Side-chain edits in a minibinder against a YbaK domain protein

The surface covered by this binder consisted mostly of loops, with a few strand and helix residues among them, on a bacterial YbaK/aminoacyl-tRNA synthetase-associated domain-containing protein. Every structure and binding outcome here was a computer prediction, and none was measured in an experiment.

The target sequence was: MSVSEGVERGVVERLESAGAEYEMFEIDPDFADTAQFCEKYGFPLEKSGNTIVVASKRGAKKYCVCIVAAADRLDVNKRVKGLMEVSRASFASADETMELTGMMIGGVTPFGLPEDLPIYADAKLRDLDYVILGGGSRSFKLKMAPAELGKLGNLEFIEGLSLPPRGT

The starting design, a helical minibinder of 80 residues, was: MKKLSKKQKDMLEQFLEYKRDQLSYKARLERKKNAILKSKEAKTKAGIKEVRLLERYARSFTIFLNLFYEYFEDFMEENA

Computed backbone of the complex, before any changes:
């Protein structure tokens, strides 16, 4: 069994145990990157989420997971740094991400993560009627109302987590 | 030529480290892919599936490098 198949099973198990309402659907992995996915399957870009692992770069090692709309950028320098109460934060390395989540960069999802790993979701996501998230691999996507994210005990909605796209 | 602040120099070092780490990991995926392609598994359904999976994950590193680069640019402008 490949690592991605074990991750997908863990994602489903976590969603079911949380009592989340969701739709899981198979996609062509060649179109899993957000822009290609949205074009091929007819979903708006602004309703897709990016899930990003952040690591402290000074002091005690800390991690968190952040979810922002794919159309926006994560505010690591100010907002996430403040949430983590560290002097410096940055994106976790690929090795850190795999070790912490069992998921490869580009396939991270908030479901199936260790329960002691804090998850911060941009509060703006609650304005959407649905959000599309990775399903733990490049073969599946999850569609759900943003409120379903709140069923994770380690997830908190955060005001001001994102910045608008550069160049606007 | 350019004067970088202490914070900017530190961020540049972090960016270069992140880039190196991402490219190193991508290279490990490429080597795993190439090993499969040189083996008897290359012609099996399982081997073909694994090669495609590795190729697809390799694309994600470019996406995350671009995301980090935007963060890097924000930091450099804010601390100029």
């Amino acid at each position: 069994m490949s690592v991605s198949e074990g991750v997908e099973r863990g994602v489903v198990e976590r969603l079911e145990s949380a009592g989340a309402e969701y739709e899981m659907f198979e996609i062509d992995p060649d179109f899993a990157d957000t822009a290609q996915f949205c074009e091929k399957y007819g979903f708006p870009l602004e309703k897709s989420g990016n899930t990003i692992v952040v690591a402290s770069k000074r002091g005690a090692k800390k991690y968190c997971v952040c979810i922002v709309a794919a159309a926006d950028r994560l505010d690591v320098n100010k907002r996430v740094k403040g949430l983590m109460e560290v002097s410096r934060a940055s994106f976790a390395s690929a090795d850190e991400t795999m070790e912490l989540t069992g998921m490869m960069i580009g396939g991270v999802t908030p479901f199936g993560l260790p329960e002691d790993l804090p998850i911060y979701a941009d509060a703006k996501l609650r304005d959407l009627d649905y959000v599309i998230l990775g399903g733990g691999s490049r073969s599946f996507k999850l569609k759900m109302a943003p409120a379903e994210l709140g069923k994770l005990g380690n997830l908190e909605f955060i005001e001001g987590l994102s910045l608008p796209p550069r160049g606007t | 030529m350019k004067k970088l602040s202490k914070k900017q120099k530190d961020m540049l070092e972090q960016f270069l480290e992140y880039k190196r780490d991402q490219l190193s990991y991508k290279a490990r995926l490429e080597r795993k892919k190439n090993a499969i392609l040189k083996s008897k598994e290359a012609k099996t359904k399982a081997g073909i599936k694994e090669v495609r999976l590795l190729e697809r994950y390799a694309r994600s590193f470019t996406i995350f490098l671009n995301l980090f680069y935007e963060y890097f640019e924000d930091f450099m402008e804010e601390n100029a």

Each candidate carried one edit and was compared with the baseline, meaning the best design up to that point. The starting design, which the model could not place reliably on the target, was the first baseline.

Tyrosine in place of Glu77, in the binder's second helix, was predicted to be damaging. An acid gave way to an aromatic ring, but neither version had a dependable pose, so contacts could not explain the result.

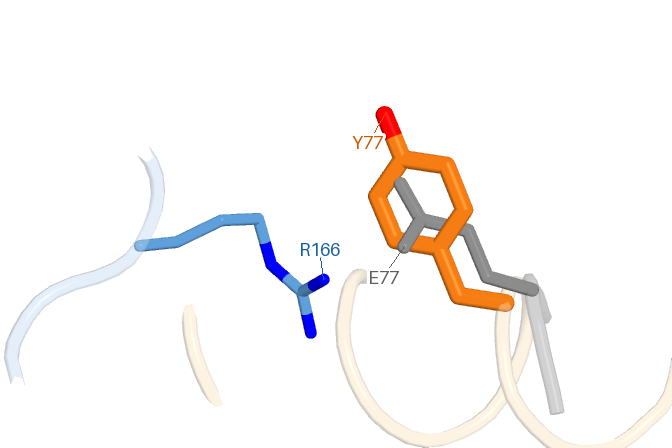
Tyrosine (orange) in place of binder Glu77 (gray), with target Arg166 (blue). The close-ups each come from a single predicted structure, whose polar contacts are dashed; a bond that most other predictions lack is treated as absent in the text.

Asparagine in place of Arg59, also in the second helix, left predicted binding about the same. With or without this positive charge, the binder's placement remained uncertain.

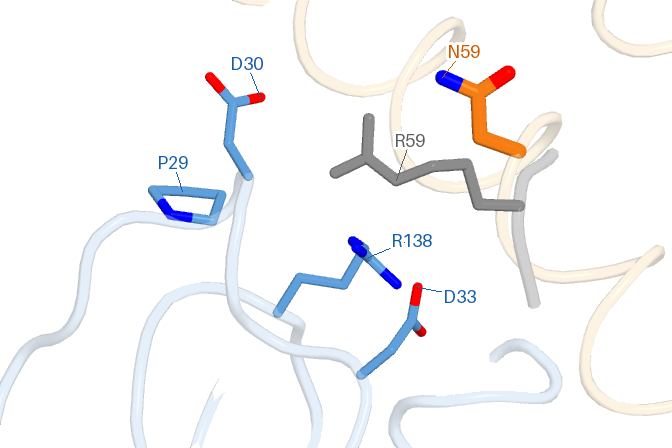
Asparagine in place of Arg59, with target Pro29, Asp30, Asp33 and Arg138.

With methionine in place of Tyr18, in the first helix, the candidate was less likely to bind, by the model. A flexible chain replaced a rigid ring, and there was no trustworthy interface from which to draw a reason.

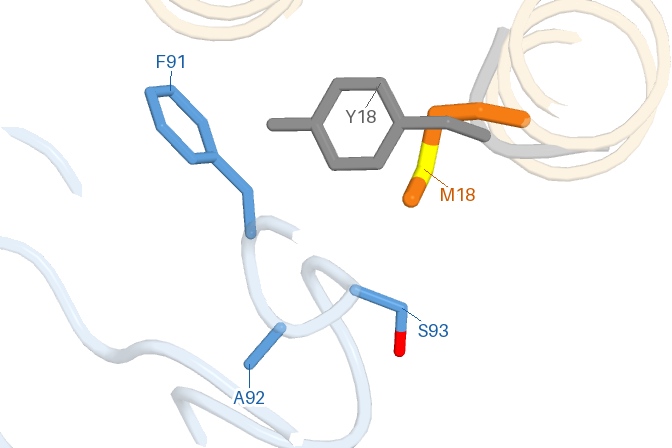
Methionine in place of Tyr18, with target Phe91, Ala92 and Ser93.

Tyrosine in place of Asp74 was damaging in the prediction. It removed a charge and added bulk on the second helix, but the binder still lacked a settled position, leaving the cause open.

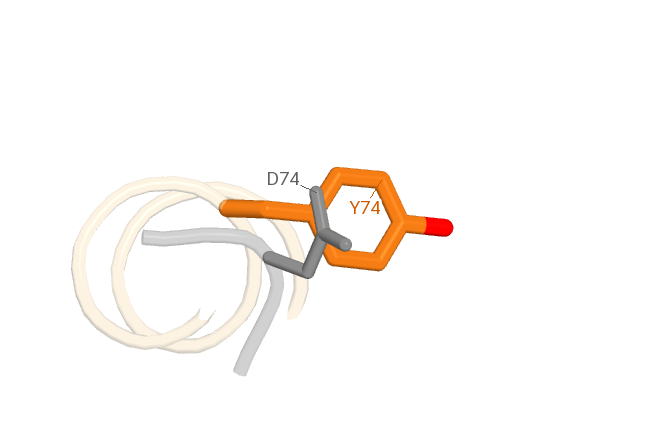
Tyrosine in place of Asp74, with the old binder laid onto the new pose and no target residue near enough to draw.

Aspartate in place of Glu73, on the same helix, was predicted to be tolerated. The shorter acid grazed target Arg166, whereas the glutamate could not be placed reliably. That brought no clear gain, and the edit was not kept.

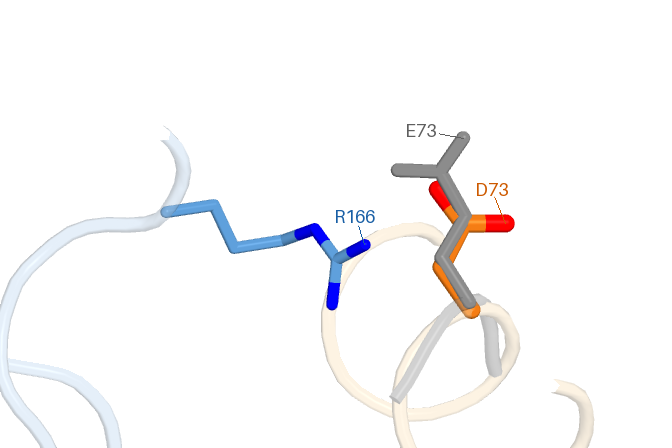
Aspartate in place of Glu73, with target Arg166.

Leucine in place of Tyr71, in the second helix, made binding less likely, by the model. The ring and its hydroxyl were gone, but neither version docked convincingly enough to show why that mattered.

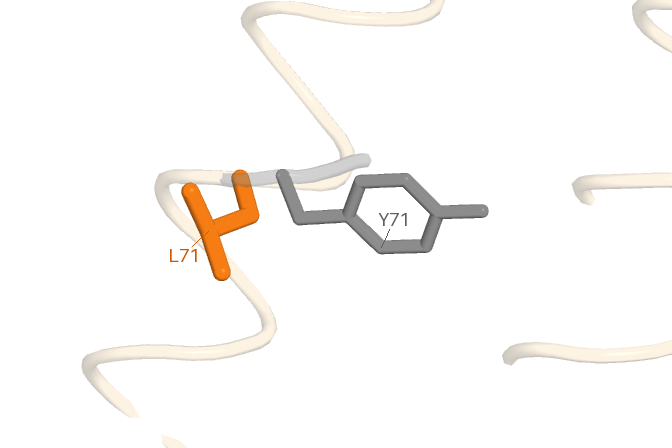
Leucine in place of Tyr71, with the old binder laid onto the new pose and no target residue within drawing range.

Glutamine in place of Phe64, in the second helix, was predicted to be advantageous, and this candidate became the baseline. The binder now took a defined pose, although Gln64 itself only brushed target Phe91. So faint a contact hardly explained the gain. Possibly the rigid phenyl ring had obstructed a fit that the slimmer, flexible glutamine allowed.

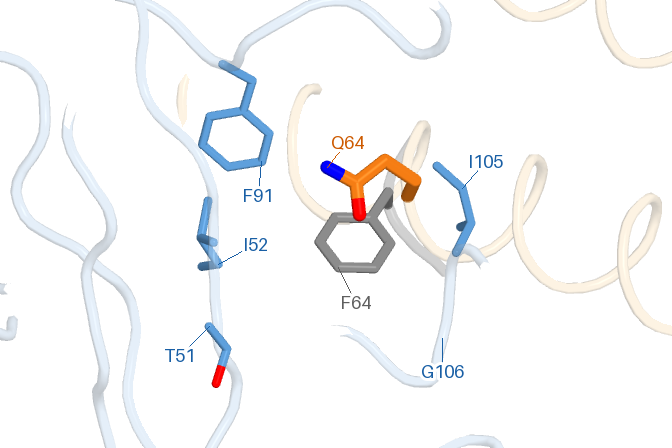
Glutamine in place of Phe64, with target Ile52, Phe91 and Ile105 among the residues drawn.

Next door, leucine in place of Ile63 was tolerated, by the model. Both isomers rested against target Asp33, suggesting that the branching of the side chain mattered little. Binder Gln14 also gained a contact with target Arg88, but the baseline stood.

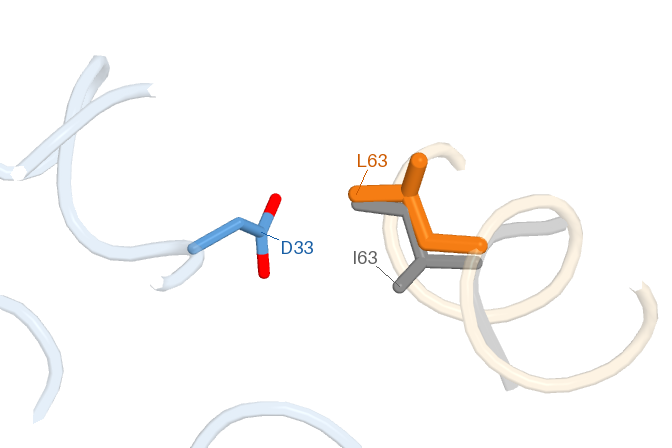
Leucine in place of Ile63, with target Asp33.

Tryptophan in place of Phe68, in the second helix, made little difference to predicted binding. It preserved the packing against target Phe91 and added a hydrogen bond to target Ser90. Meanwhile binder Glu73 lost its salt bridge to target Arg166, which may have cancelled any benefit.

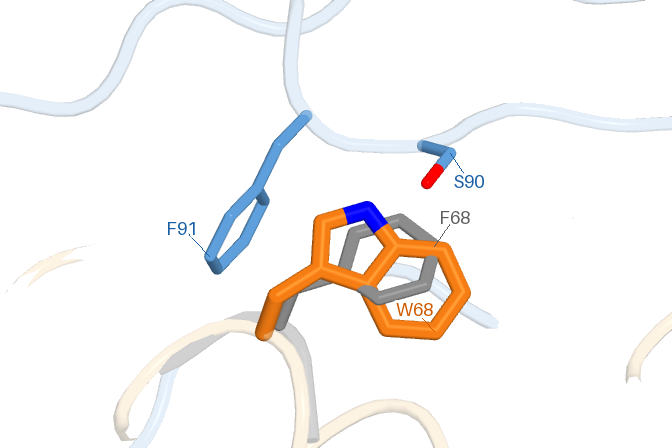
Tryptophan in place of Phe68, with target Ser90 and Phe91.

On the first helix, phenylalanine in place of Met11 was predicted to be tolerated. Methionine had just reached target Arg88, and the ring only skimmed that residue and target Asn77. Binder Gln14 and Phe61 picked up contacts with target Arg88 and Met104, respectively, without improving on the baseline.

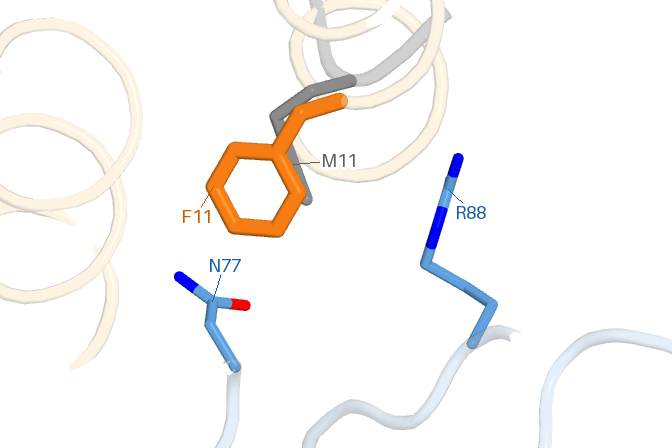
Phenylalanine in place of Met11, with target Asn77 and Arg88.

Methionine in place of Ser60, in the second helix, was predicted to be damaging. Serine had hydrogen-bonded to target Asp33 and Arg138 while lying against target Ile105, and with methionine the model no longer found a reliable pose. The site probably suited a small hydroxyl, as methionine needed more room and could not replace those bonds.

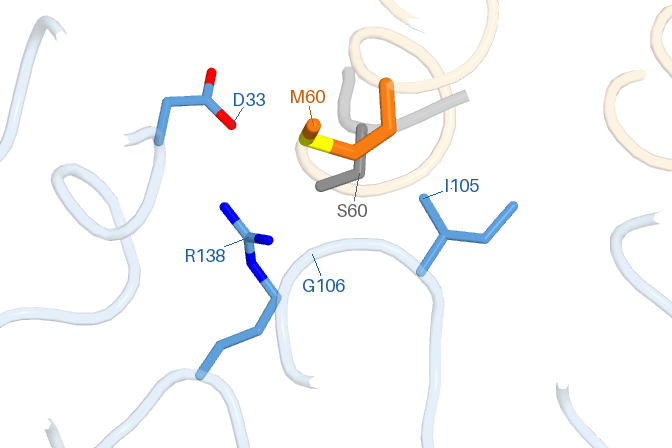
Methionine in place of Ser60, with target Asp33, Ile105, Gly106 and Arg138.

With tryptophan in place of Phe75, late in the second helix, the candidate was about as likely to bind, by the model. Either ring leaned on target Asn77. A new contact between binder Tyr25 and target Met104 brought no evident benefit, and Phe75 stayed.

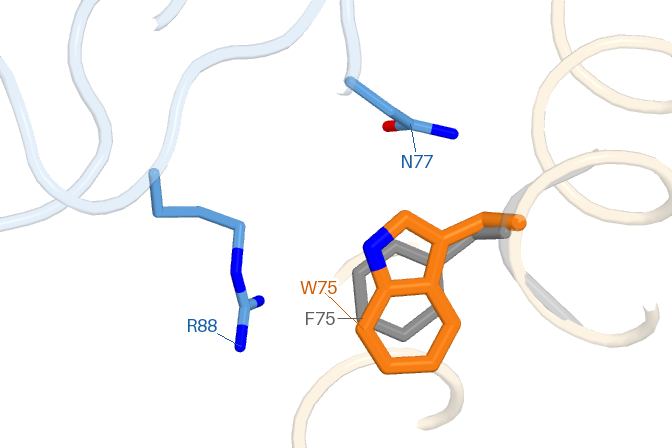
Tryptophan in place of Phe75, with target Asn77 and Arg88.

Valine in place of Arg52, earlier in that helix, was tolerated in the prediction but not carried forward. Arginine had formed a salt bridge with target Asp30, while valine made no lasting contact. The bridge appeared dispensable, as ion pairs exposed to water often are.

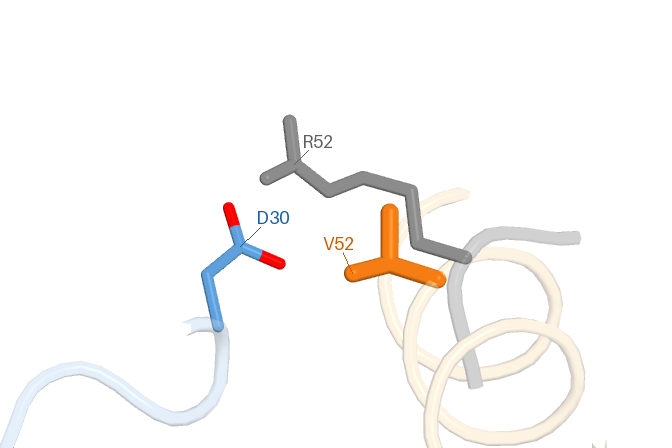
Valine in place of Arg52, with target Asp30.

Glycine in place of Arg56, in the second helix, made the candidate more likely to bind, by the model, and was carried forward. Arginine had paired with target Asp30 and pressed against target Pro29 and Arg138. Glycine instead made a backbone hydrogen bond to that Arg138. Binder Tyr57 gained a hydrogen bond to the same residue's backbone, while binder Leu53 and Gln64 settled against target Pro29 and Phe91, respectively. Removing a long, positive side chain beside a target arginine plausibly let the helix sit closer, outweighing glycine's usual cost to helix stability.

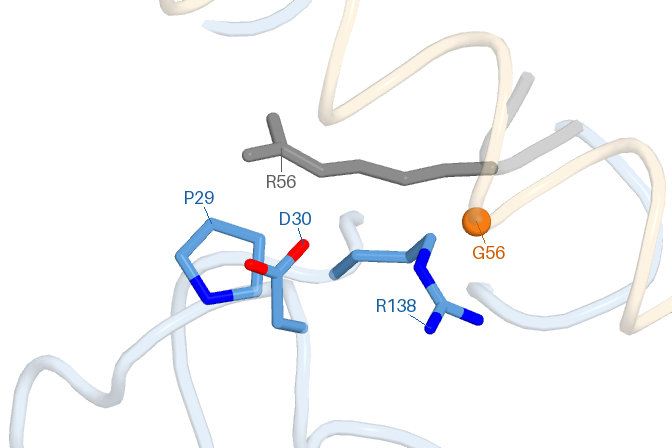
Glycine in place of Arg56, with target Pro29, Asp30 and Arg138.

Asparagine in place of Tyr71 was predicted to be advantageous and joined the baseline. Tyrosine had lain against target Val76, Asn77 and Ser90, hydrogen-bonding to Asn77 and the backbone of target Ala89. Asparagine kept the Val76 contact and made a backbone hydrogen bond to Asn77. Elsewhere, binder Met11 packed against target Arg88, binder Gln14 hydrogen-bonded to it, and binder Glu70 met target Arg73. A smaller, polar residue may have helped both helices seat. Shrinking alone seemed insufficient, since leucine had fared badly here, although on an earlier baseline.

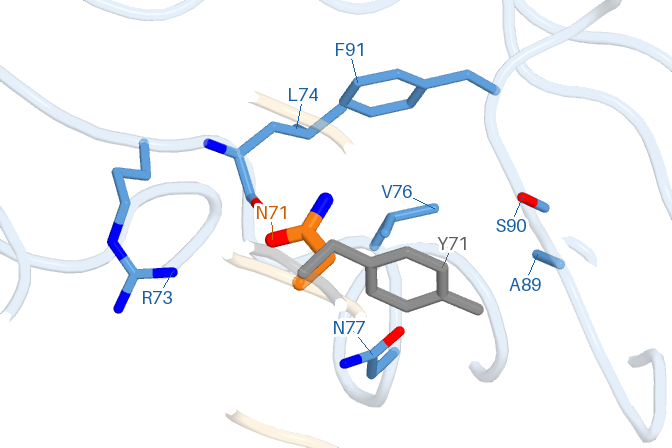
Asparagine in place of Tyr71, with target residues including Leu74, Val76, Asn77, Ala89 and Ser90.

Isoleucine in place of Gln14, in the first helix, raised the modelled likelihood of binding and was kept. Glutamine had touched target Lys57 and Arg88, with a hydrogen bond to the latter. Isoleucine gave up that bond but packed against both, and against target Arg58, probably suiting the hydrocarbon stems of these basic side chains. Binder Glu13 and Glu17 gained salt bridges to target Arg58 and Lys57, respectively, and binder Tyr18 reached target Ser93, though binder Met11 lost its contact with Arg88.

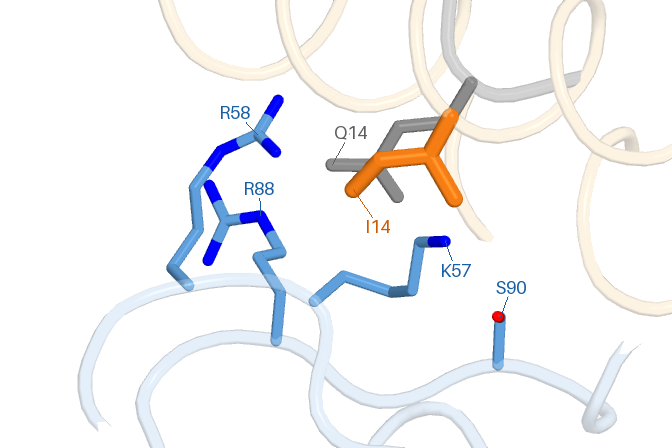
Isoleucine in place of Gln14, with target Lys57, Arg58, Arg88 and Ser90.

Serine in place of Asn71 was predicted to be tolerated, leaving the baseline unchanged. By then the asparagine also hydrogen-bonded to the backbone of target Leu74. Serine lost that bond and the packing against target Val76 but retained the backbone hydrogen bond to target Asn77. Being small and polar apparently counted for more than the amide's particular contacts.

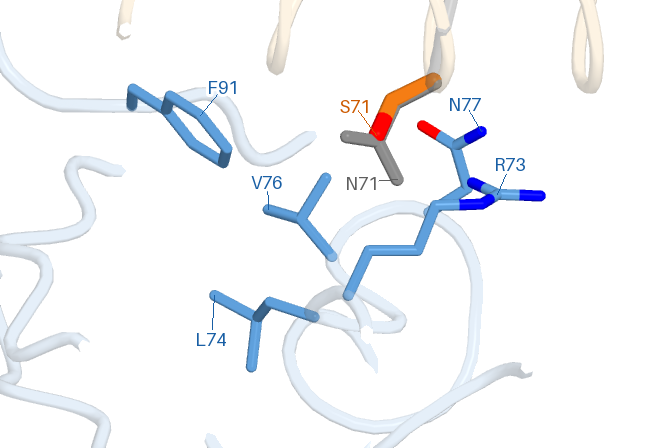
Serine in place of Asn71, with target Arg73, Leu74, Val76, Asn77 and Phe91.

Aspartate in place of Ile14 left the candidate less likely to bind, by the model. It exchanged isoleucine's packing for salt bridges to target Arg58 and Arg88. However, binder Asp10 lost its bridges to both arginines, and binder Glu13 lost its bridge to Arg58. The new acid seemed to compete with its neighbours for partners they already had, while removing a useful nonpolar surface.

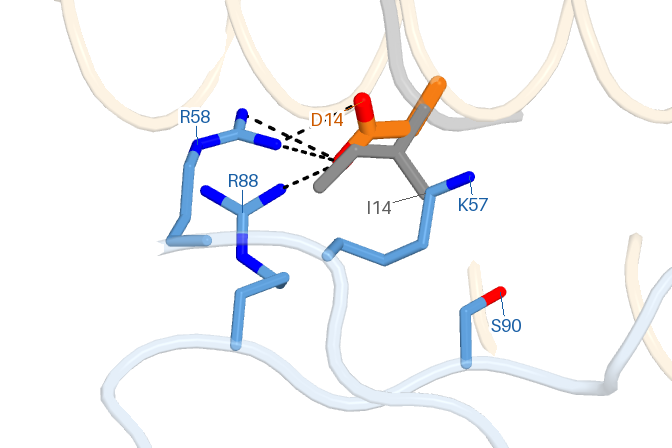
Aspartate in place of Ile14, with target Lys57, Arg58, Arg88 and Ser90.

The best design overall combined Ile14, Gly56, Gln64 and Asn71. By the model, it was far more likely to bind than the starting design, and its interface was predicted with confidence.

Its sequence was: MKKLSKKQKDMLEIFLEYKRDQLSYKARLERKKNAILKSKEAKTKAGIKEVRLLEGYARSFTIQLNLFYENFEDFMEENA

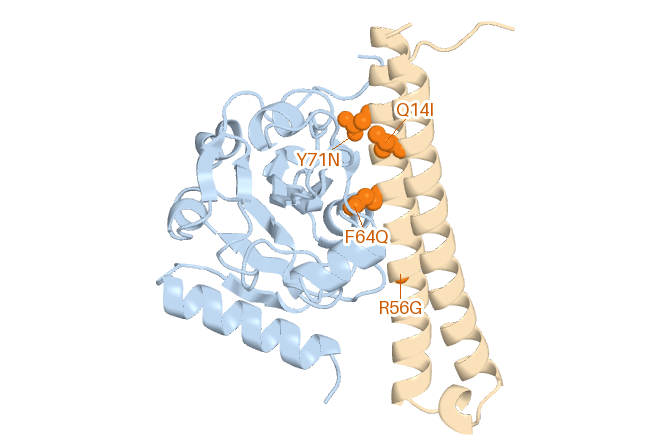
The whole final complex, with the target pale blue, the binder pale orange and the side chains that differ from the start as orange spheres.

On the binder's first helix, the predictions favored a nonpolar side chain at position 14 against target Lys57, Arg58 and Arg88, with acids at binder positions 10, 13 and 17 to meet their charges. Farther along, binder Tyr18 and Tyr25 covered the target stretch from Phe91 to Asp95, and binder Arg28 paired with that aspartate.

On the second helix, they favored modest bulk at several contact points: glycine at 56 beside target Arg138, serine at 60 between target Asp33 and Arg138, glutamine at 64 against target Phe91 and Ile105, and asparagine or serine at 71 beside target Asn77. Binder Tyr57, Phe61, Leu67, Phe68 and Phe75 supplied the surrounding packing. Acids at binder positions 70, 74, 77 and 78 met the basic patch of target Arg73, Lys78 and Arg166. Many of these supporting positions were never edited, so their roles rested on the modelled structure alone.

The predictions argued against a long side chain at binder position 60 and an extra acid at 14. Less securely, because the poses were uncertain, they also disfavored methionine at 18, leucine at 71 and tyrosine at 74 or 77. Larger side chains at 11, 68 and 75 offered no predicted advantage, even when they brought new contacts.